# Fitting a nanobody to a ferredoxin surface

How can a nanobody grip a surface that mixes small nonpolar side chains, exposed backbone and acidic groups? That is the problem posed by this site on a 2Fe-2S ferredoxin-type domain-containing protein from Pseudomonadota.

Target sequence: MALLKFVDFGGAEAQVEIDDGLSIMEGAVGAGIDGIDADCGGQLSCATCHVYLGEDWLDRVEPMSEEEDALLDFAVDRRPTSRLCCQITVHPEMDGMTIHIPATQATA

Starting nanobody: EVQLVESGGGLVKPGGSLRLSCAASGFTSSIETMAWFRQAPGKEREFVSAISSGRALLYADSVKGRFTISRDNAKNSLYLQMNSLRAEDTAVYYCAASPSENIFSTGVEDFDYWGQGTLVTVSS

Here is the predicted structure of the unmutated complex.
């Protein structure tokens, strides 16, 4: 279990305890964190679970796959810190990680 | 109809602790977010803390580290453990509930259901 911090576009910070083995997306959506649409449910067929990681965490999570990288090209306002949070599995070492929610997710 | 009833308020010395409770009854299956607000004399009602049914937590900066919110989803009960109490924590504390899952909705206008309040006085 790890306590993750979600910061919305306006700067408000919510804390979520997420069980080990869940994705960040699964834990956030299940807890009521707004701003992560997750239209495809983590199946790598959308870019609607887009978040920004803190720079200190980029090398401490699963590396981005080629499929995720390609999907991120469809995300709104992609940055070097961008990830699809459905692709990151929660581990206890992630305790205290901050996740920044973009103002807009990709839509139709 | 949802009804909220707070309890646990009282008089406490600075540095002390109190535990507030809120019992929800009625059509509680629609409640997703529960929160505590407080209103000091002569001030507007202000957000204190919220917790979602999915265990997301949000605290106002003024209480972070001192207050702990929790809920029992099976009983539809909400709790606030208040530690290291200060004179400025003196207020009527209100339980509030919303059908919205959005933990970031922290305005008075975002909550549909309210209790009548419980008074907390922090005084020497």
């Amino acid at each position: 279990m790890a306590l993750l911090k979600f910061v919305d576009f306006g700067g408000a910070e919510a804390q979520v305890e997420i069980d080990d083995g869940l994705s960040i997306m699964e834990g956030a959506v299940g807890a009521g964190i707004d701003g992560i649409d997750a239209d495809c449910g983590g199946q790598l067929s959308c870019a609607t679970c887009h978040v920004y990681l803190g720079e200190d965490w980029l090398d401490r999570v699963e590396p981005m796959s080629e499929e995720e990288d390609a999907l991120l090209d469809f995300a709104v306002d992609r940055r070097p810190t961008s990830r699809l949070c459905c692709q990151i599995t929660v581990h206890p070492e992630m305790d205290g990680m901050t996740i920044h929610i973009p103002a807009t997710q990709a839509t139709a | 109809e949802v009804q909220l009833v707070e309890s646990g308020g009282g008089l406490v010395k600075p540095g002390g602790s109190l535990r507030l409770s809120c019992a929800a009854s009625g059509f509680t299956s629609s409640i997703e977010t529960m929160a505590w607000f407080r209103q000091a004399p002569g001030k507007e009602r202000e957000f204190v803390s919220a917790i979602s049914s999915g265990r997301a937590l949000l605290y106002a900066d003024s209480v972070k580290g001192r207050f702990t919110i929790s809920r029992d989803n099976a009983k539809n009960s909400l709790y606030l453990q208040m530690n290291s109490l200060r004179a400025e924590d003196t207020a009527v504390y209100y339980c509030a509930a919303s059908p919205s899952e959005n933990i970031f909705s922290t305005g008075v206008e975002d909550f549909d259901y309210w209790g009548q309040g419980t008074l907390v006085t922090v005084s020497s």

All structures and binding outcomes here are computed, so experiments might show something different. Residues are numbered sequentially along each chain, without an antibody scheme. Each variant mutates the working design, the best nanobody so far.

## 1. S105R

Problem: Describe the change in predicted affinity resulting from S105R.

Solution: Predicted affinity holds about steady. Neither serine nor arginine at this CDR3 position keeps a lasting target contact, and the working design stays unchanged.

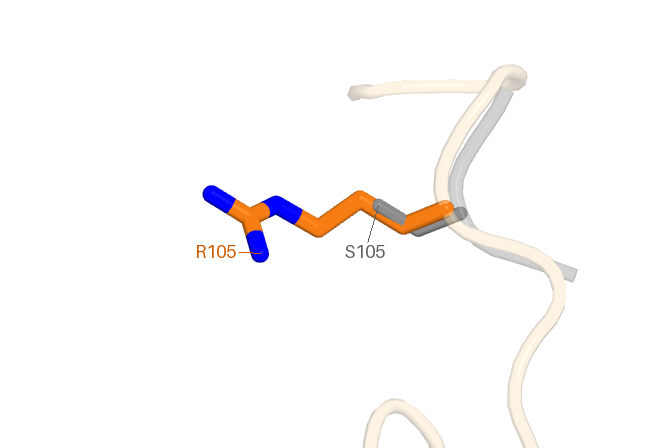
S105R, with the old side chain gray and the new orange; target residues, blue in close-ups, are too distant to appear. Only one of the repeated predictions is pictured each time, with dashes for its possible hydrogen bonds; the text goes by what most predictions agree on, which may be fewer bonds.

## 2. G54N/N102Y

Problem: Is G54N/N102Y predicted to be the better binder?

Solution: No, it is predicted to be far worse. In the working design, CDR2's G54 grazes target G30 and A31, while CDR3's N102 rests against target D34. The variant cannot be placed reliably, so either larger side chain could be responsible.

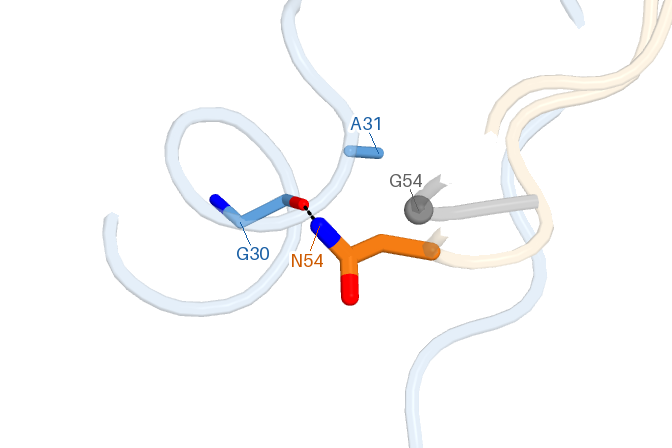
G54N beside target G30 and A31.

## 3. A56V

Problem: True or false: A56V weakens predicted binding.

Solution: True, predicted binding becomes much weaker. A56 in CDR2 sits against A31 of the target helix. Valine leaves no dependable binding arrangement, suggesting that its branched side chain needs more room than is available.

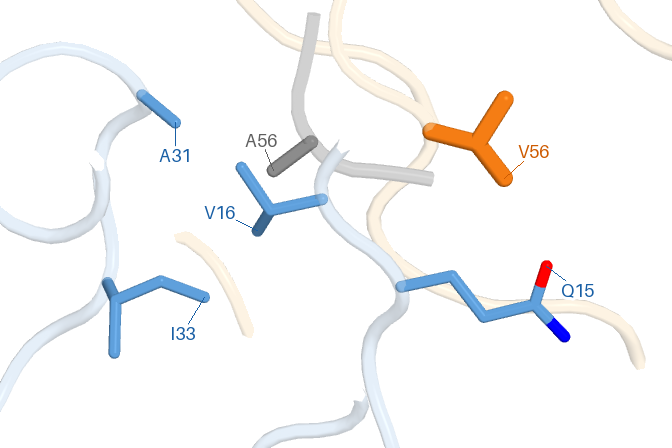
A56V overlaid on the working design's pose, near target Q15, V16, A31 and I33.

## 4. L57M/F104E

Problem: How does predicted affinity change with L57M/F104E?

Solution: Predicted affinity falls sharply. CDR2's L57 forms a backbone hydrogen bond with target Q15, and CDR3's F104 nestles among target F6, D8, A12, A14, I33 and I101. The variant's placement is uncertain. A carboxylate probably suits that largely nonpolar patch poorly, though methionine may also contribute.

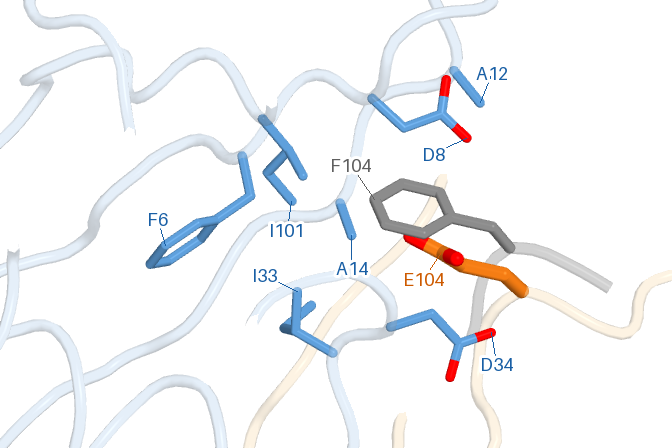
F104E among target F6, D8, A12, A14, I33, D34 and I101.

## 5. G54E/L58P

Problem: Is G54E/L58P expected to bind better?

Solution: No, it is predicted to bind much worse. Binder G54 borders the target helix and CDR2's L58 touches target E13, but no convincing complex forms after mutation. Glutamate may crowd the helix, or proline may distort the binder's backbone.

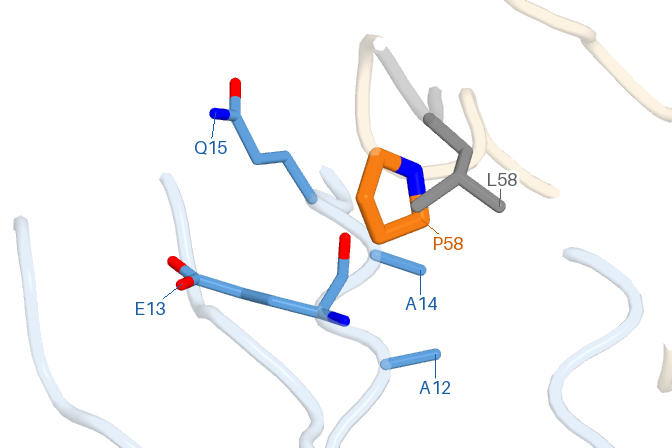
L58P overlaid on the working design's pose, beside target A12, E13, A14 and Q15.

## 6. G54I/R55Q

Problem: True or false: G54I/R55Q makes a weaker predicted binder.

Solution: True, it is predicted to be far weaker. CDR2's R55 forms a salt bridge with target E17, which neutral glutamine cannot reproduce, and isoleucine adds bulk beside the helix. Either could explain why the variant finds no clear position.

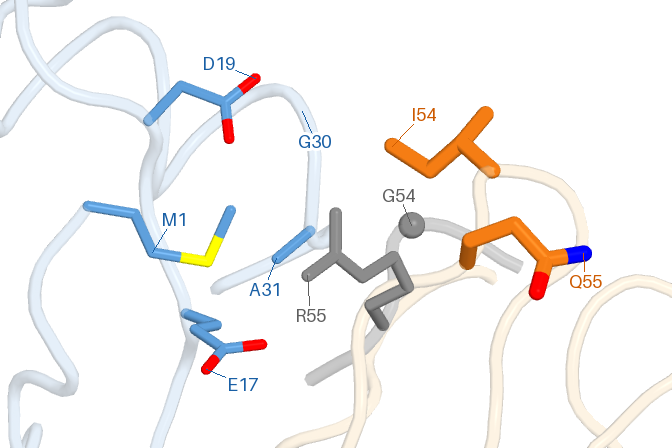
G54I/R55Q near target E17, D19, G30 and A31.

## 7. S52I/F104Y

Problem: Describe the effect of S52I/F104Y on predicted affinity.

Solution: Predicted affinity drops steeply. CDR2's S52 hydrogen-bonds to the backbone of target A31, and isoleucine lacks the necessary hydroxyl. Tyrosine, meanwhile, adds a hydroxyl to the ring lying in the nonpolar patch. Both are plausible costs, but the new contacts are unresolved.

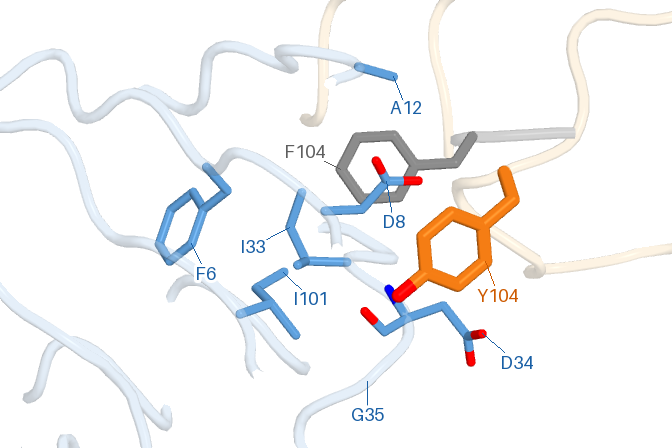
F104Y overlaid on the working design's pose, near target F6, D8, I33 and I101.

## 8. S52Y/E101S

Problem: Is S52Y/E101S predicted to improve on the working design?

Solution: No, it is predicted to be far worse. Tyrosine may be too large for the spot where binder S52 meets target A31. CDR3's E101 only brushes target G32, but without a trustworthy model of the variant, its replacement cannot be excluded as a cause.

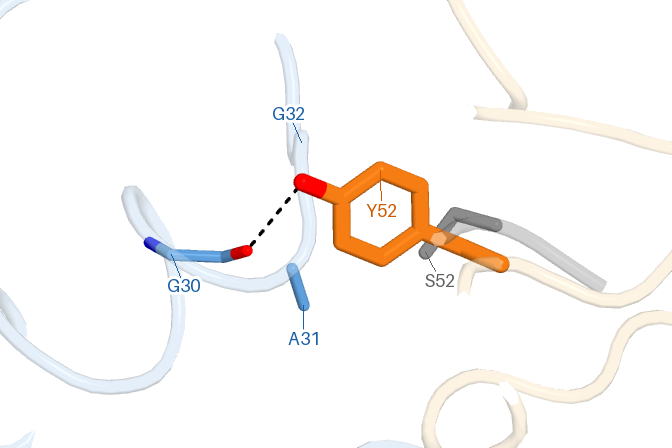
S52Y beside target G30, A31 and G32.

## 9. F104R

Problem: True or false: F104R weakens predicted binding.

Solution: True, predicted binding weakens greatly. No reliable complex remains, and this single mutation isolates binder F104's importance. A flexible, charged side chain apparently cannot replace the phenyl ring in this patch, even with acidic target D8 nearby.

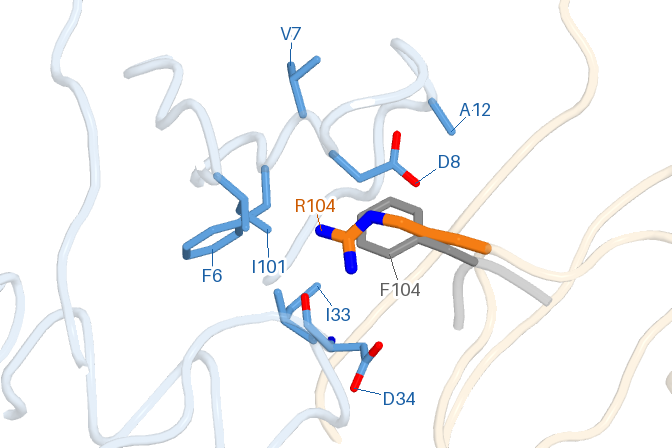
F104R overlaid on the working design's pose, near target F6, D8, I33 and I101.

## 10. N102R/I103S

Problem: What happens to predicted affinity with N102R/I103S?

Solution: Predicted affinity falls a long way. Binder N102 touches target D34, while I103 lies against target A14 and I33 and bonds backbone to backbone with target G32. The variant has no settled placement. Serine probably sacrifices hydrophobic contact, although arginine's share is unknown.

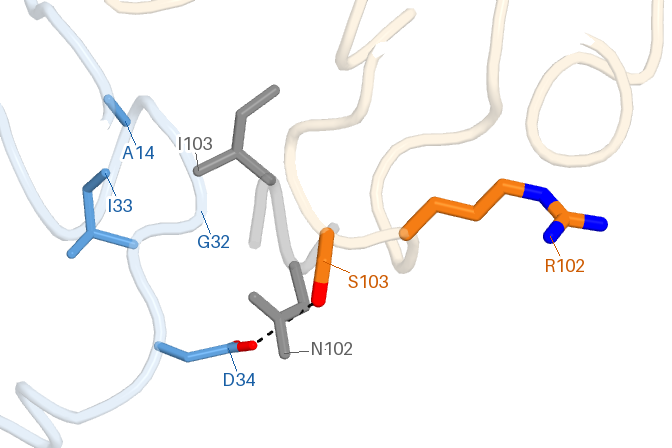
N102R/I103S near target A14, G32, I33 and D34.

## 11. L58Y/E101Y

Problem: Is L58Y/E101Y predicted to be the better binder?

Solution: No, it is predicted to be worse. Aromatic rings may fit poorly where binder L58 meets target E13 or binder E101 skims target G32, but the modelled complex is too uncertain to tell. The starting nanobody remains the working design.

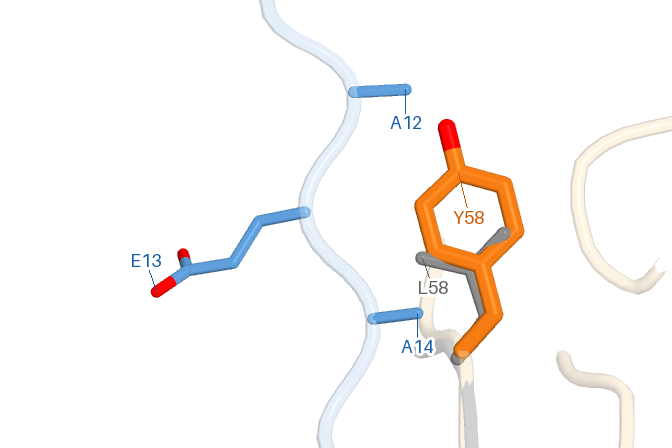
L58Y beside target A12, E13 and A14.

## 12. E101L

Problem: True or false: E101L makes a weaker predicted binder.

Solution: False, it is predicted to be stronger. Where glutamate hardly reaches target G32, leucine settles against both A31 and G32. These small, uncharged residues likely suit an aliphatic partner better than a carboxylate that prefers water. E101L is carried forward.

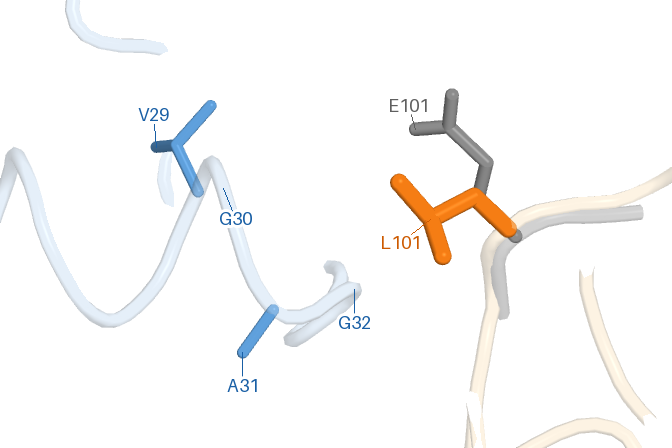
E101L beside target V29, G30, A31 and G32.

## 13. G54A/A56S

Problem: Describe the change in predicted affinity resulting from G54A/A56S.

Solution: Predicted affinity falls. Binder A54 now presses on target A31, and position 56 shifts from that residue to target V16. Binder R55 and L57 gain contacts with target E17 and Q15, but the hydrogen bonds from binder S52 to target A31 and binder I103 to target G32 disappear. The trade seems unfavorable, and neither mutation is kept.

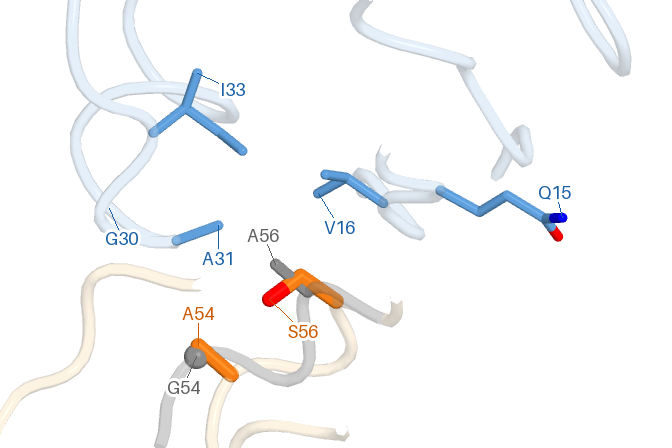
G54A/A56S near target Q15, V16, G30, A31 and I33.

## 14. G54W

Problem: Is G54W expected to bind better?

Solution: No, it is predicted to bind far worse. Glycine lies lightly against target G30 and A31, whereas tryptophan yields no credible complex. Together with the earlier replacements, this suggests that the loop needs glycine's small size or backbone freedom.

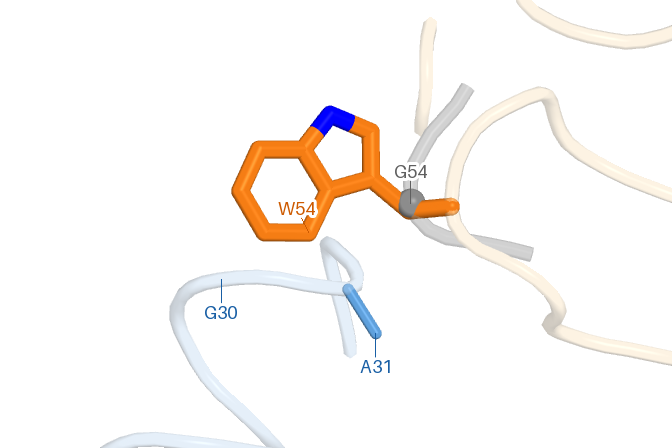
G54W beside target G30 and A31.

## 15. L57I/S100R

Problem: True or false: L57I/S100R weakens predicted binding.

Solution: False, predicted binding strengthens. Binder I57 keeps the backbone hydrogen bond with target Q15 and now also leans against that residue. CDR3 position 100 has no persistent target contact before or after. The added packing may help, as may positive charge facing an acidic target, but the effects are not separated. Both mutations are kept.

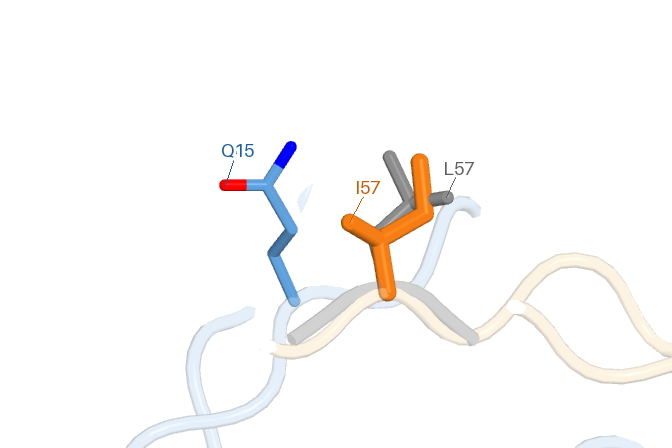
L57I beside target Q15.

## 16. N102D

Problem: How does predicted affinity respond to N102D?

Solution: Predicted affinity holds roughly steady. Binder N102 touches and hydrogen-bonds to target D34. Aspartate stays in contact but replaces that bond with a close approach of like charges. New contact between binder F104 and target D34 may compensate. The working design retains asparagine.

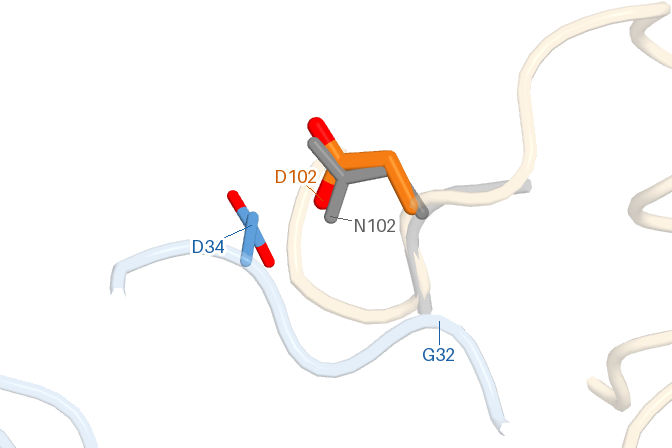
N102D near target G32 and D34.

## 17. S52T/S105R

Problem: Is S52T/S105R predicted to be the better binder?

Solution: Yes, it is predicted to be better. Threonine preserves the hydrogen bond to target A31, and position 105, previously unengaged, forms a salt bridge with target D34. The backbones of binder I103 and F104 also hydrogen-bond to D34. Binder N102 releases D34, and F104 trades contact with target I101 for D34.

S105R alone changed little in the starting nanobody, so the gain may reflect threonine, arginine's altered surroundings, or both. The pair is kept.

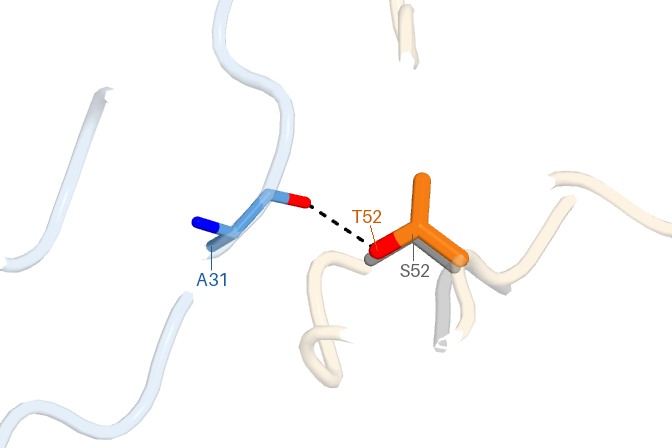
S52T beside target A31.

## What this target wants

The best design carries S52T/L57I/S100R/E101L/S105R. It is predicted to bind far better than the start, with a confidently modelled interface.

Final sequence: EVQLVESGGGLVKPGGSLRLSCAASGFTSSIETMAWFRQAPGKEREFVSAITSGRAILYADSVKGRFTISRDNAKNSLYLQMNSLRAEDTAVYYCAASPRLNIFRTGVEDFDYWGQGTLVTVSS

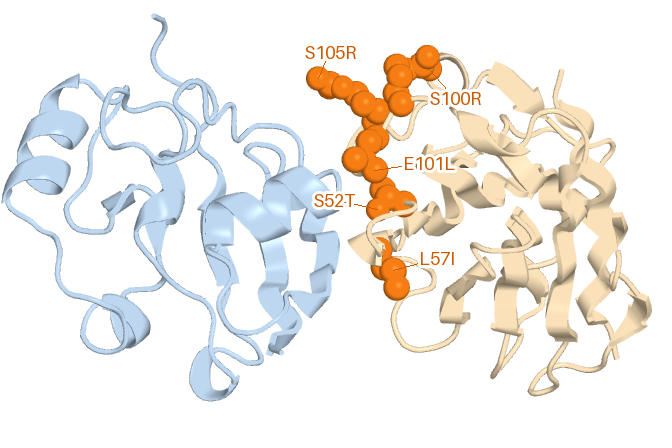
The final complex, with the target pale blue, the binder pale orange and side chains differing from the start as orange spheres.

In CDR3, the predictions favor nonpolar side chains: L101 against target A31 and G32, I103 against target A14 and I33, and F104 in the patch around target F6. Beside them, R105 and the loop's backbone engage target D34.

In CDR2, they favor a small hydroxyl-bearing residue at 52, glycine at 54 and alanine at 56, all facing the target helix. Aliphatic I57 and L58 follow the target strand, while binder R55 and framework K64 pair with target E17 and E13, respectively.

The predictions argue most clearly against bulk at binder positions 54 and 56 and charge at 104. With less certainty, because those mutations come in pairs, they also discourage large residues at 52, loss of charge at 55, proline or tyrosine at 58, and a small polar residue at 103.